Biochemist: The target is a cyanobacterial HMA domain-containing protein: MVTMTLQLKVPKMACSACVNTIAKAVQSIDPAANVEADPKTKLVKIQTVKPESAIREAIADAGYPAA

The starting antibody Fv, numbered sequentially along each chain, is: VH: EVQLVESGGGLVQPGRSLTLSCGASGFTYNIPAMHWVRQAPGKGLEWVSGIHTVLDKIGYADSVKGRFIISRDNAKNSLYLHMRSLTAEDTALYYCAKLTLYPSPDSRGSNYWGQGTLVTVSS VL: QSVLTQPPSVSAAPGQKVAISCSGSTSNSGLEYFSWYQQFPGTAPKLLLYDDNKRPSGIPDRFSGSKSGTSATLGITGLQTGDEAVYFCSTGDVQIVRYLFGGGTKLTVL

Backbone model:
């Protein structure tokens, strides 16, 4: 499987608690995913083997839709 | 095709207990949040309870808090509602649903409902 | 507790327009994003609008939504007899798992 790097803007990500929730949402789809998030820039970088659509849906379902 | 199928409804006497089940199929991943919504005959929709497994949170409507317990088996992709101390006011068609305020851009909508299972609480 | 109030019924002639209001209590969060559902007799509700004013695929643009403070409005133009249904507003807060439905508005097209 090819690992993809996704970079998503998540406007509602404001603090470390938000970062933890977004990471949990991604890892619920791909337990091996690497998630790096910066609340100041609102950017989330995700290394995953799962489709971007599945990752976006998981984050949205956790209350943090990506733009 | 995505499907939610409820079961376990029936006629029960007041004060008794009943457990509803909902099976989910056709999803490409485990749904992180699922809900029970009920509709009394000829009445509107009432959100009953929801469980969010990513957030580790459970919510209940005030009308059922302390009497109903929602639970989920992620391995079976199943949702349950354990109802105790039933009264006539609990008589309703109970829907299993995925409720979303934000849609997924790649799904047919992030909002799915079953056909419901009828619970009748009567002497 | 938080409540979403809708008029019990509205009516208008074919080709006309209606607005269905949904007024929220402000006691708690969860009034940020509104959805609307259409329900025909004997069927499950269908999502009509989400994120206040966005339409799922297959919903015609005669259905529109707006929000002002803690209130939301569903607008329907070019009314058709097939629009006779009950319309529910809904809101929620994903973070605390709390959701509400309005009492529903029966639309009659005469």
């Amino acid at each position: 499987m090819v690992t993809m790097t996704l970079q998503l803007k998540v406007p509602k990500m404001a603090c470390s608690a938000c970062v933890n929730t977004i990471a949990k949402a991604v890892q619920s789809i791909d337990p091996a995913a690497n998630v790096e998030a910066d609340p100041k820039t609102k950017l989330v970088k995700i290394q995953t083997v799962k489709p971007e659509s599945a990752i976006r849906e998981a984050i949205a379902d956790a209350g943090y839709p990506a733009a | 095709e995505v499907q939610l199928v409820e079961s376990g409804g029936g006629l029960v006497q007041p004060g008794r207990s009943l457990t509803l089940s909902c099976g989910a199929s056709g999803f490409t991943y485990n749904i992180p949040a699922m809900h029970w919504v009920r509709q009394a005959p000829g009445k509107g929709l009432e959100w009953v309870s929801g469980i969010h497994t990513v957030l580790d949170k459970i919510g209940y409507a005030d009308s059922v808090k302390g009497r109903f317990i929602i639970s989920r088996d992620n391995a079976k992709n199943s949702l349950y509602l354990h109802m105790r101390s039933l009264t006539a006011e609990d008589t309703a068609l109970y829907y299993c649903a995925k409720l979303t305020l934000y849609p997924s851009p790649d799904s047919r909508g992030s909002n799915y409902w079953g056909q419901g299972t009828l619970v009748t609480v009567s002497s | 507790q938080s409540v979403l109030t809708q008029p019990p019924s509205v009516s208008a002639a074919p080709g006309q327009k209606v607005a269905i209001s949904c007024s929220g209590s402000t006691s708690n969060s969860g009034l940020e994003y509104f959805s609307w559902y259409q329900q025909f007799p004997g069927t499950a509700p269908k999502l009509l609008l989400y994120d206040d004013n966005k339409r799922p695929s297959g919903i015609p643009d005669r259905f529109s939504g707006s929000k002002s403070g803690t209130s939301a409005t569903l607008g329907i133009t070019g009314l058709q007899t097939g629009d006779e249904a009950v319309y529910f507003c809904s809101t929620g807060d994903v973070q605390i798992v709390r959701y509400l439905f309005g009492g529903g508005t029966k639309l009659t097209v005469l």

Structural biologist: All structures and binding changes here are computed predictions, not measurements.

Biochemist: Does heavy-chain D56W/D106E with light-chain Y33L make a worse binder than the start?

Structural biologist: Yes, it is predicted to bind worse, and cannot be placed reliably. At the start, heavy-chain Asp56 forms a salt bridge with target Lys24, Asp106 grazes target Ser53, and light-chain Tyr33 hydrogen-bonds to target Lys12. Losing polar partners for both lysines may be the cost.

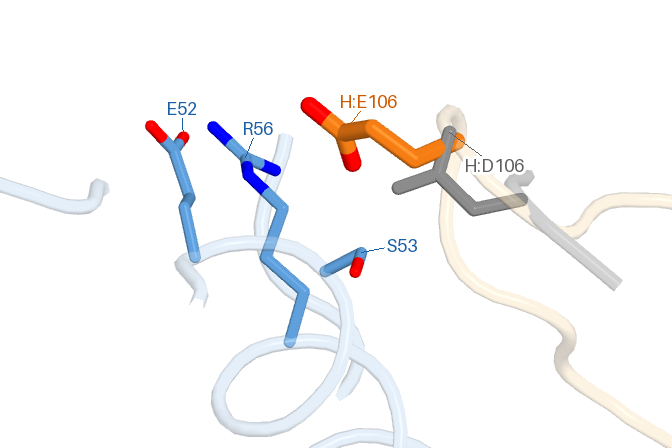
Heavy-chain D106E near target Glu52, Ser53 and Arg56, with the old side chain gray, the new one orange and target residues blue. These views use one predicted model apiece and draw its polar contacts as dashes; the text follows the consensus of the predictions, so the two can differ.

Biochemist: Is heavy-chain T100R, in CDR-H3, harmful or helpful?

Structural biologist: Helpful, by prediction, so it becomes the current lead. Thr100 brushes target Asp61, while arginine holds no lasting contact. Nearby, heavy-chain Pro103 gains target Pro65 and Pro105 gains target Ser53 and Arg56, though two light-chain hydrogen bonds go. The benefit may be indirect.

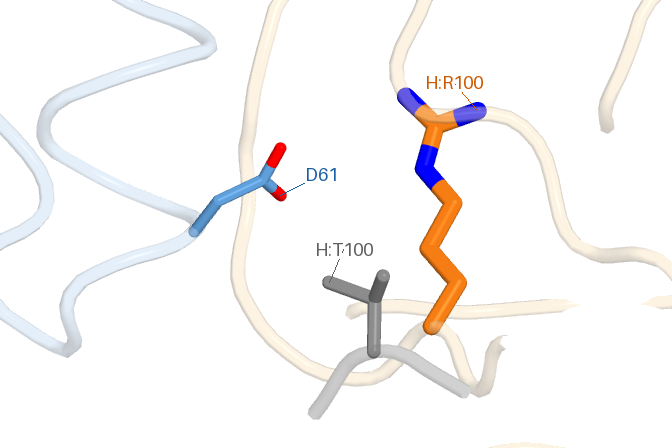
Heavy-chain T100R beside target Asp61.

Biochemist: Does heavy-chain Y102D/S110P with light-chain E32W at least match the current lead?

Structural biologist: No, its predicted binding falls far short, with no dependable pose. The mutations remove heavy-chain Tyr102's packing against target Gly63 and Pro65, Ser110's faint contact with target Glu57, and light-chain Glu32's salt bridge to target Lys12. Their effects cannot be separated.

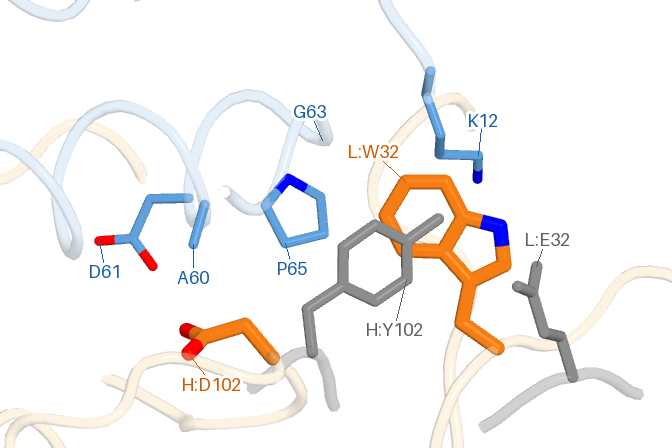
Heavy-chain Y102D and light-chain E32W near target Lys12, Gly63 and Pro65.

Biochemist: Suppose heavy-chain Y102R is present alone. Is the binder poorer?

Structural biologist: Yes, poorer in the prediction. Arginine keeps target Gly63 but loses Pro65 and brings positive charge near target Lys12. The pose shifts, breaking heavy-chain Lys98's salt bridge to target Asp61. This patch seems to prefer an uncharged side chain.

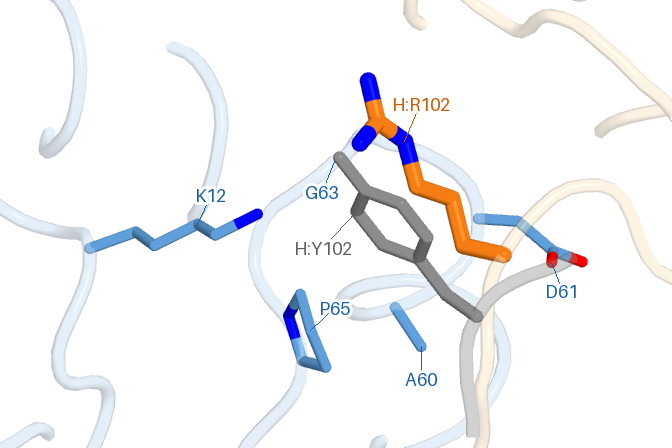
Heavy-chain Y102R near target Lys12, Gly63 and Pro65.

Biochemist: Say whether heavy-chain P105D with light-chain V94I/Q95I raises binding.

Structural biologist: It doesn't; predicted binding drops sharply and the placement is uncertain. In the current lead, heavy-chain Pro105 rests on target Ser53 and Arg56, light-chain Val94 covers target Ala62 and Gly63, and Gln95 hydrogen-bonds to the latter's backbone. Isoleucine's side chain cannot make that bond, which may contribute.

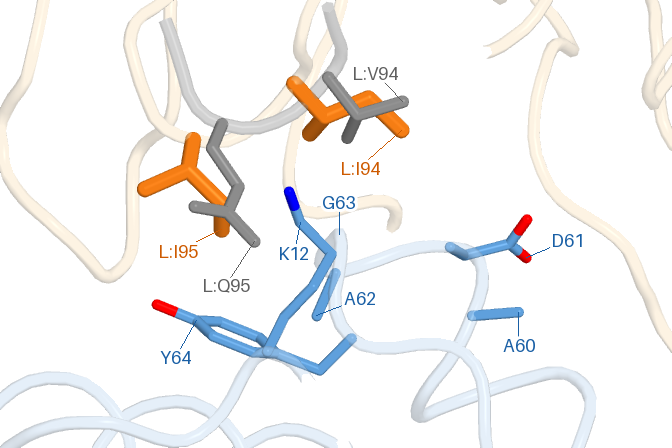
Light-chain V94I/Q95I near target Ala62, Gly63 and Tyr64.

Biochemist: Is the binder worse after heavy-chain L55T/Y102K/S107L?

Structural biologist: Yes, much worse by prediction, with no trustworthy complex. Leu55 only skims target Thr21 and Ala62, but Ser107 hydrogen-bonds to target Glu57, which leucine cannot. Lysine at 102 may also repeat the charge problem near target Lys12.

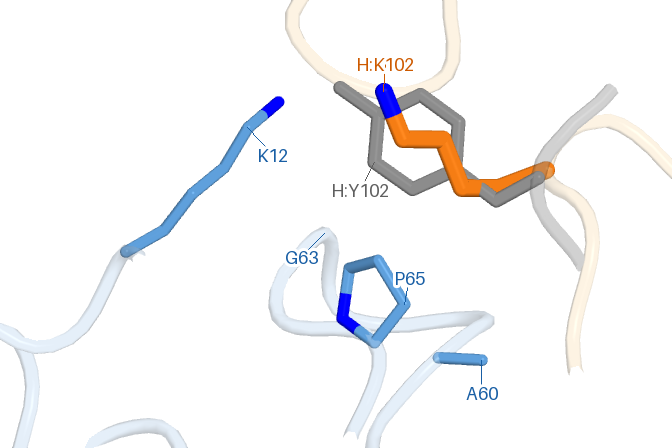
Heavy-chain Y102K near target Lys12, Gly63 and Pro65.

Biochemist: Does heavy-chain P32I/I58T/P105Y harm or help?

Structural biologist: It is predicted to help greatly, and becomes the current lead. In CDR-H1, Ile32 adds target Ala58 to proline's contact with Asp61, plausibly filling more of the helix surface. Tyr105 lies against target Arg56, and heavy-chain position 58 stays out of contact. Heavy-chain Arg100 now forms a salt bridge with target Glu57, and Ser104 replaces Ser107 in hydrogen-bonding to it. No single mutation can claim the gain.

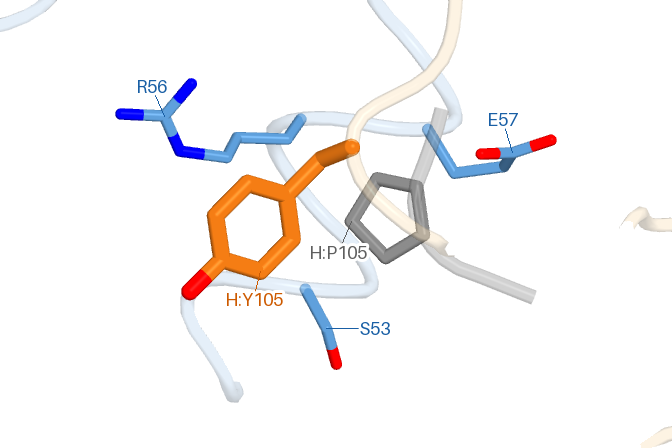
Heavy-chain P105Y near target Ser53, Arg56 and Glu57.

Biochemist: Does heavy-chain L55I keep up with the current lead?

Structural biologist: Yes, it matches it in predicted binding, so Leu55 stays. Leucine grazes target Thr21, and isoleucine grazes Thr21 and Ala62. This CDR-H2 position seems too peripheral for such a conservative swap to matter.

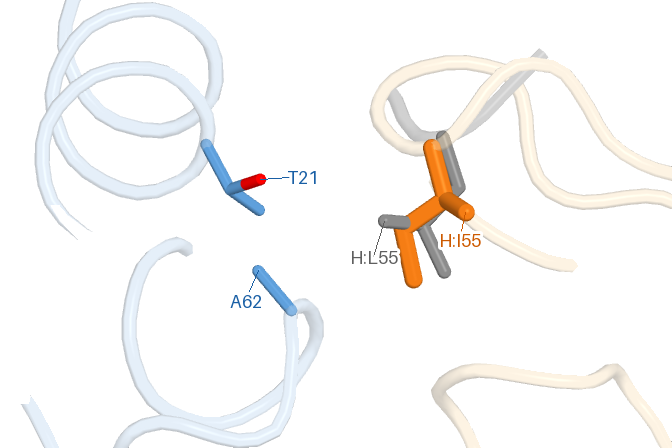
Heavy-chain L55I near target Thr21 and Ala62.

Biochemist: Would heavy-chain R100M make a poorer binder?

Structural biologist: Yes, a far poorer one, as modelled. Methionine is long but uncharged, and the salt bridge to target Glu57 disappears, along with heavy-chain Ser104's hydrogen bond. Heavy-chain Lys98 picks up Glu57, apparently without compensating. This isolated change argues for positive charge at 100.

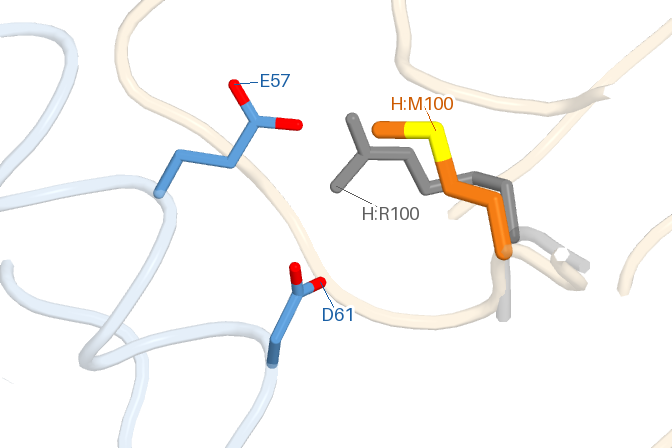
Heavy-chain R100M near target Glu57 and Asp61.

Biochemist: Tell me whether heavy-chain Y29W/H52K/P103N raises binding.

Structural biologist: It doesn't; the prediction is far lower, with no reliable arrangement. Three contacts are disturbed together: Tyr29 against target Ile29 and Ala54, His52's hydrogen bond to the backbone of target Asp61, and Pro103 against target Pro65. Any could be responsible.

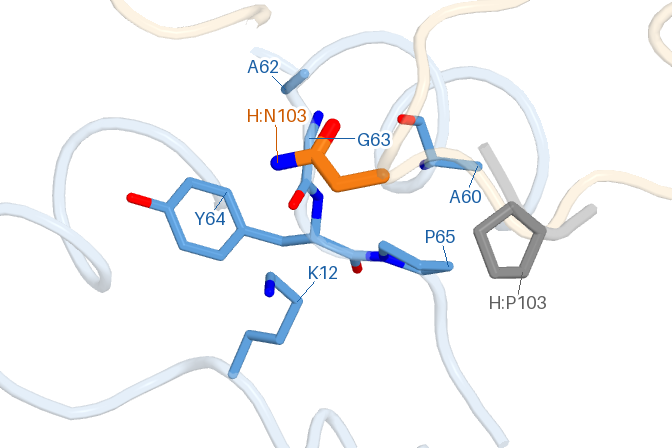
Heavy-chain P103N, overlaid on the earlier pose, near target Gly63, Tyr64 and Pro65.

Biochemist: Is binding worse after heavy-chain N30I/H52N with light-chain D93E/Y99W?

Structural biologist: No, it is predicted to be better, and this step gives the current lead. Ile30 makes a new, slight contact with target Ser28, and the smaller Asn52 keeps the bond to target Asp61's backbone. Neither light-chain position makes steady contact. Heavy-chain Val54 regains a backbone hydrogen bond to target Lys24, and Asp56 its salt bridge there, so CDR-H2 may sit better.

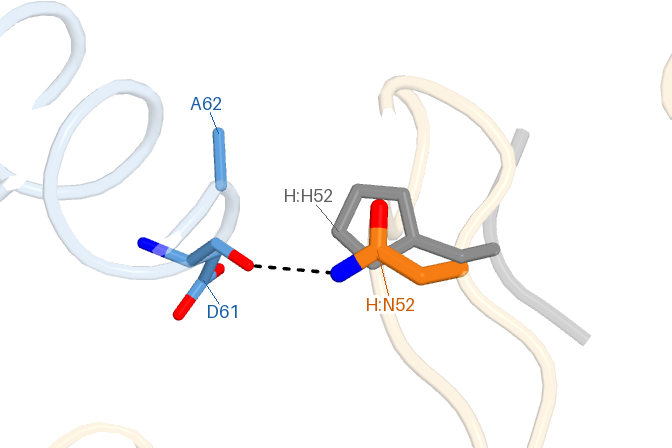
Heavy-chain H52N beside target Asp61 and Ala62.

Biochemist: Is heavy-chain N52L/K98R/S110H harmful or helpful?

Structural biologist: Harmful, in the prediction. Arg98 keeps lysine's salt bridges to target Glu57 and Asp61. But Leu52 loses the bond to that aspartate's backbone, His110 loses serine's bond to the glutamate, and heavy-chain Val54 leaves target Lys24 and Ala25. Those losses are the likelier cause.

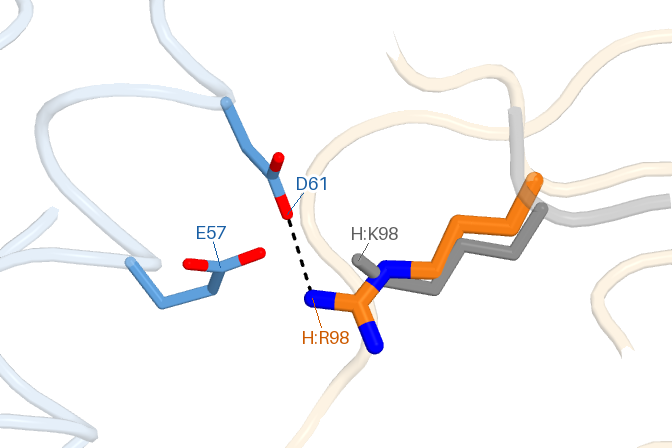
Heavy-chain K98R near target Glu57 and Asp61.

Biochemist: I need something at least as good as the current lead. Does heavy-chain I32P/T53V/Y105P clear that bar?

Structural biologist: No, its predicted binding falls short. Pro32 gives up target Ala58, and Pro105 still touches target Ser53 and Arg56 but lacks the hydrogen bond tyrosine now makes to Arg56. Position 53 skims target Lys24 either way, so the restored prolines are the main suspects.

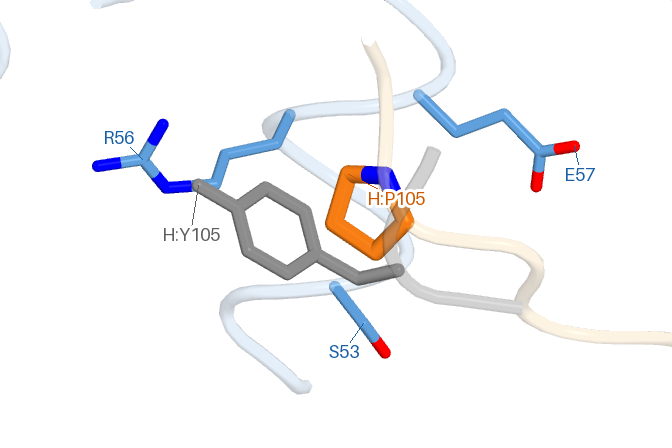
Heavy-chain Y105P near target Ser53, Arg56 and Glu57.

Biochemist: Suppose heavy-chain T53V/Y102L/S110A is present. Is the binder poorer?

Structural biologist: No, a better one is predicted, and it becomes the current lead. Val53 again only skims target Lys24. Leu102 drops tyrosine's contact with target Ala60 but keeps Gly63 and Pro65, and heavy-chain Pro103 returns to Pro65, consistent with a nonpolar patch. Ala110 gives up the hydrogen bond to target Glu57, so that bond appears dispensable.

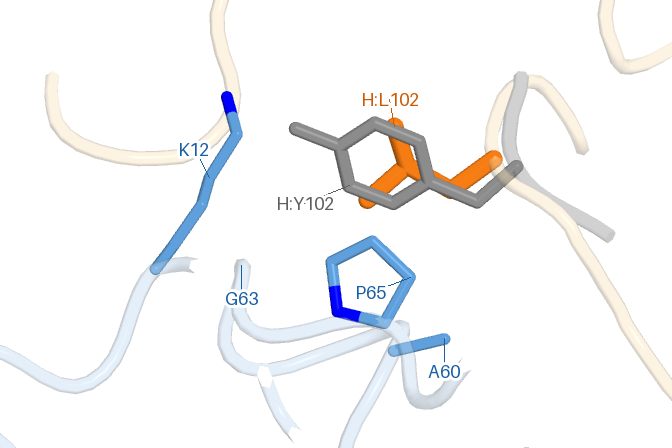
Heavy-chain Y102L near target Ala60, Gly63 and Pro65.

Biochemist: Does heavy-chain D56L/R100D with light-chain E32G raise binding?

Structural biologist: It doesn't; predicted binding plunges, leaving no credible pose. Each mutation removes a salt bridge, to target Lys24, Glu57 and Lys12 respectively. Aspartate at 100 would probably also repel the target's glutamate.

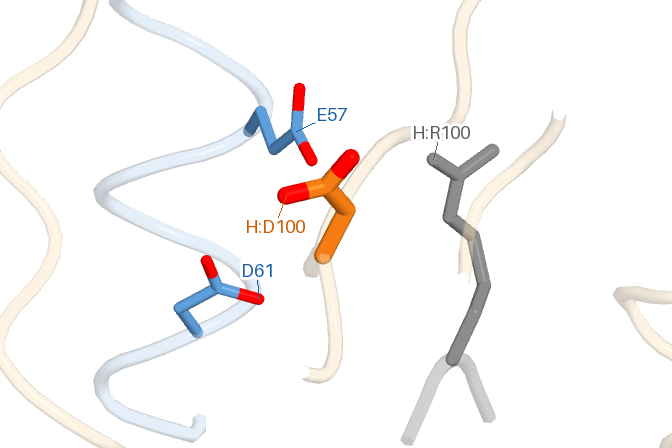
Heavy-chain R100D, overlaid on the earlier pose, near target Glu57 and Asp61.

Biochemist: Is the binder worse after heavy-chain Y29V/Y105M with light-chain E32R?

Structural biologist: Yes, far worse as computed, and its position is unresolved. Heavy-chain Tyr29 spans target Ile29, Lys50 and Ala54, probably too much for valine, and Tyr105 covers target Ser53 and Arg56. Light-chain Arg32 would also face target Lys12 with a like charge.

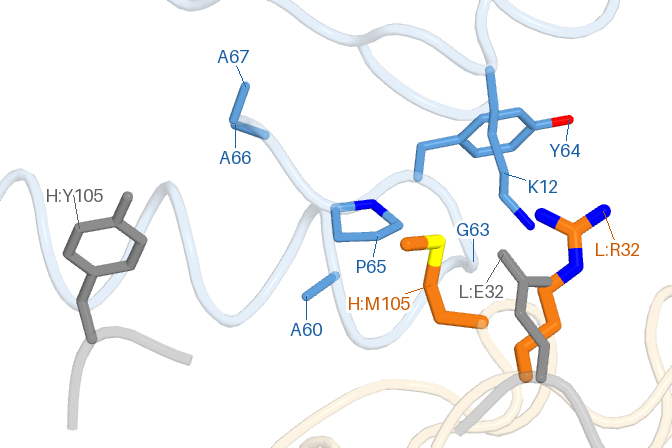
Heavy-chain Y105M and light-chain E32R, overlaid on the earlier pose, with target Lys12, Tyr64 and Pro65.

Biochemist: Does heavy-chain V53L/L55D with light-chain V94K hurt or help?

Structural biologist: It is predicted to hurt badly, with no convincing placement. The heavy-chain positions have only glancing contacts, while light-chain Val94 sits against target Gly63. Putting charges at two nonpolar positions may be costly, but the contacts do not settle it.

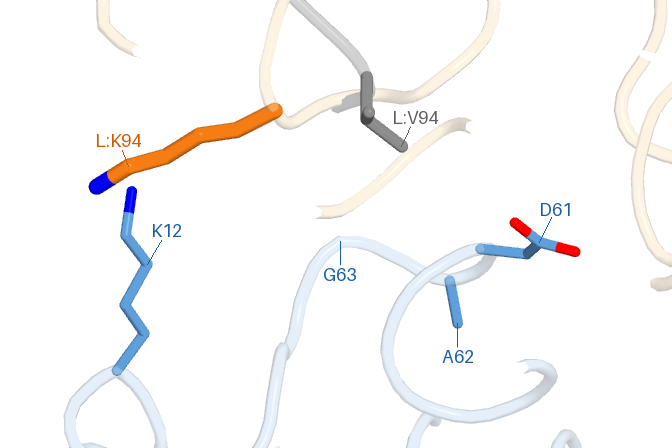
Light-chain V94K, overlaid on the earlier pose, near target Lys12, Ala62 and Gly63.

Biochemist: Does heavy-chain Y29K/N52H/D56A measure up to the current lead?

Structural biologist: No, the prediction falls far short and gives no firm pose. Histidine at 52 has already bonded to target Asp61's backbone in earlier designs. Suspicion therefore falls on losing Tyr29's ring, with lysine placed near target Lys50, and Asp56's salt bridge to target Lys24.

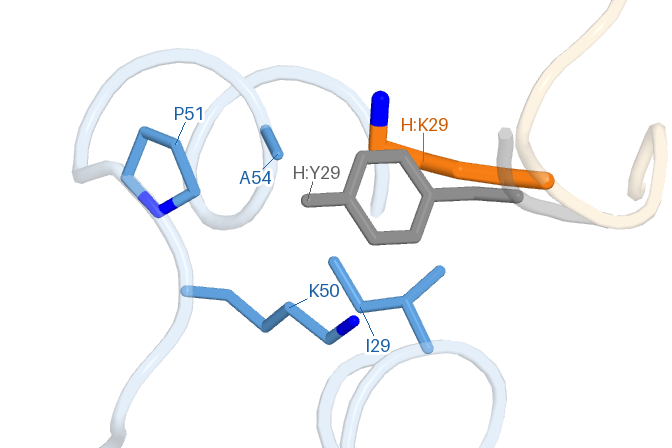
Heavy-chain Y29K near target Ile29, Lys50 and Ala54.

Biochemist: Which design is best overall?

Structural biologist: It carries heavy-chain N30I/P32I/H52N/T53V/I58T/T100R/Y102L/P105Y/S110A and light-chain D93E/Y99W. It has a confidently modelled interface and is predicted to bind far better than the start: VH: EVQLVESGGGLVQPGRSLTLSCGASGFTYIIIAMHWVRQAPGKGLEWVSGINVVLDKTGYADSVKGRFIISRDNAKNSLYLHMRSLTAEDTALYYCAKLRLLPSYDSRGANYWGQGTLVTVSS VL: QSVLTQPPSVSAAPGQKVAISCSGSTSNSGLEYFSWYQQFPGTAPKLLLYDDNKRPSGIPDRFSGSKSGTSATLGITGLQTGDEAVYFCSTGEVQIVRWLFGGGTKLTVL

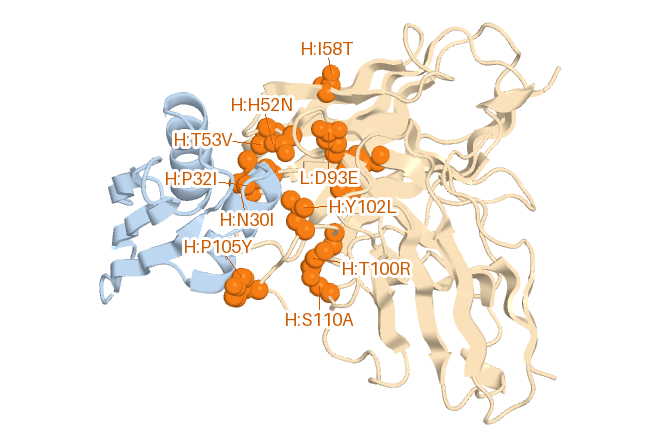
The final complex, with the target pale blue, the binder pale orange and side chains that differ from the start as orange spheres.

Biochemist: What does this target want from a binder?

Structural biologist: The predictions favor complementary charges: heavy-chain Arg100 and Lys98 at target Glu57, with Lys98 also reaching Asp61, heavy-chain Asp56 at target Lys24, and light-chain Glu32 at target Lys12. Arg100 has the clearest support, since the others change only in combinations.

They also favor uncharged packing: heavy-chain Tyr29, Ile32, Val54 and Tyr105 against the target's helices, and heavy-chain Leu102 and Pro103 with light-chain Val94 along the target's Gly63 to Pro65 loop. Heavy-chain Asn52 and light-chain Gln95 supply hydrogen bonds to the target backbone at Asp61 and Ala62.

They argue against charge at heavy-chain 102, losing the positive charge at heavy-chain 100, and stripping away the acidic partners of the target's Lys12 and Lys24.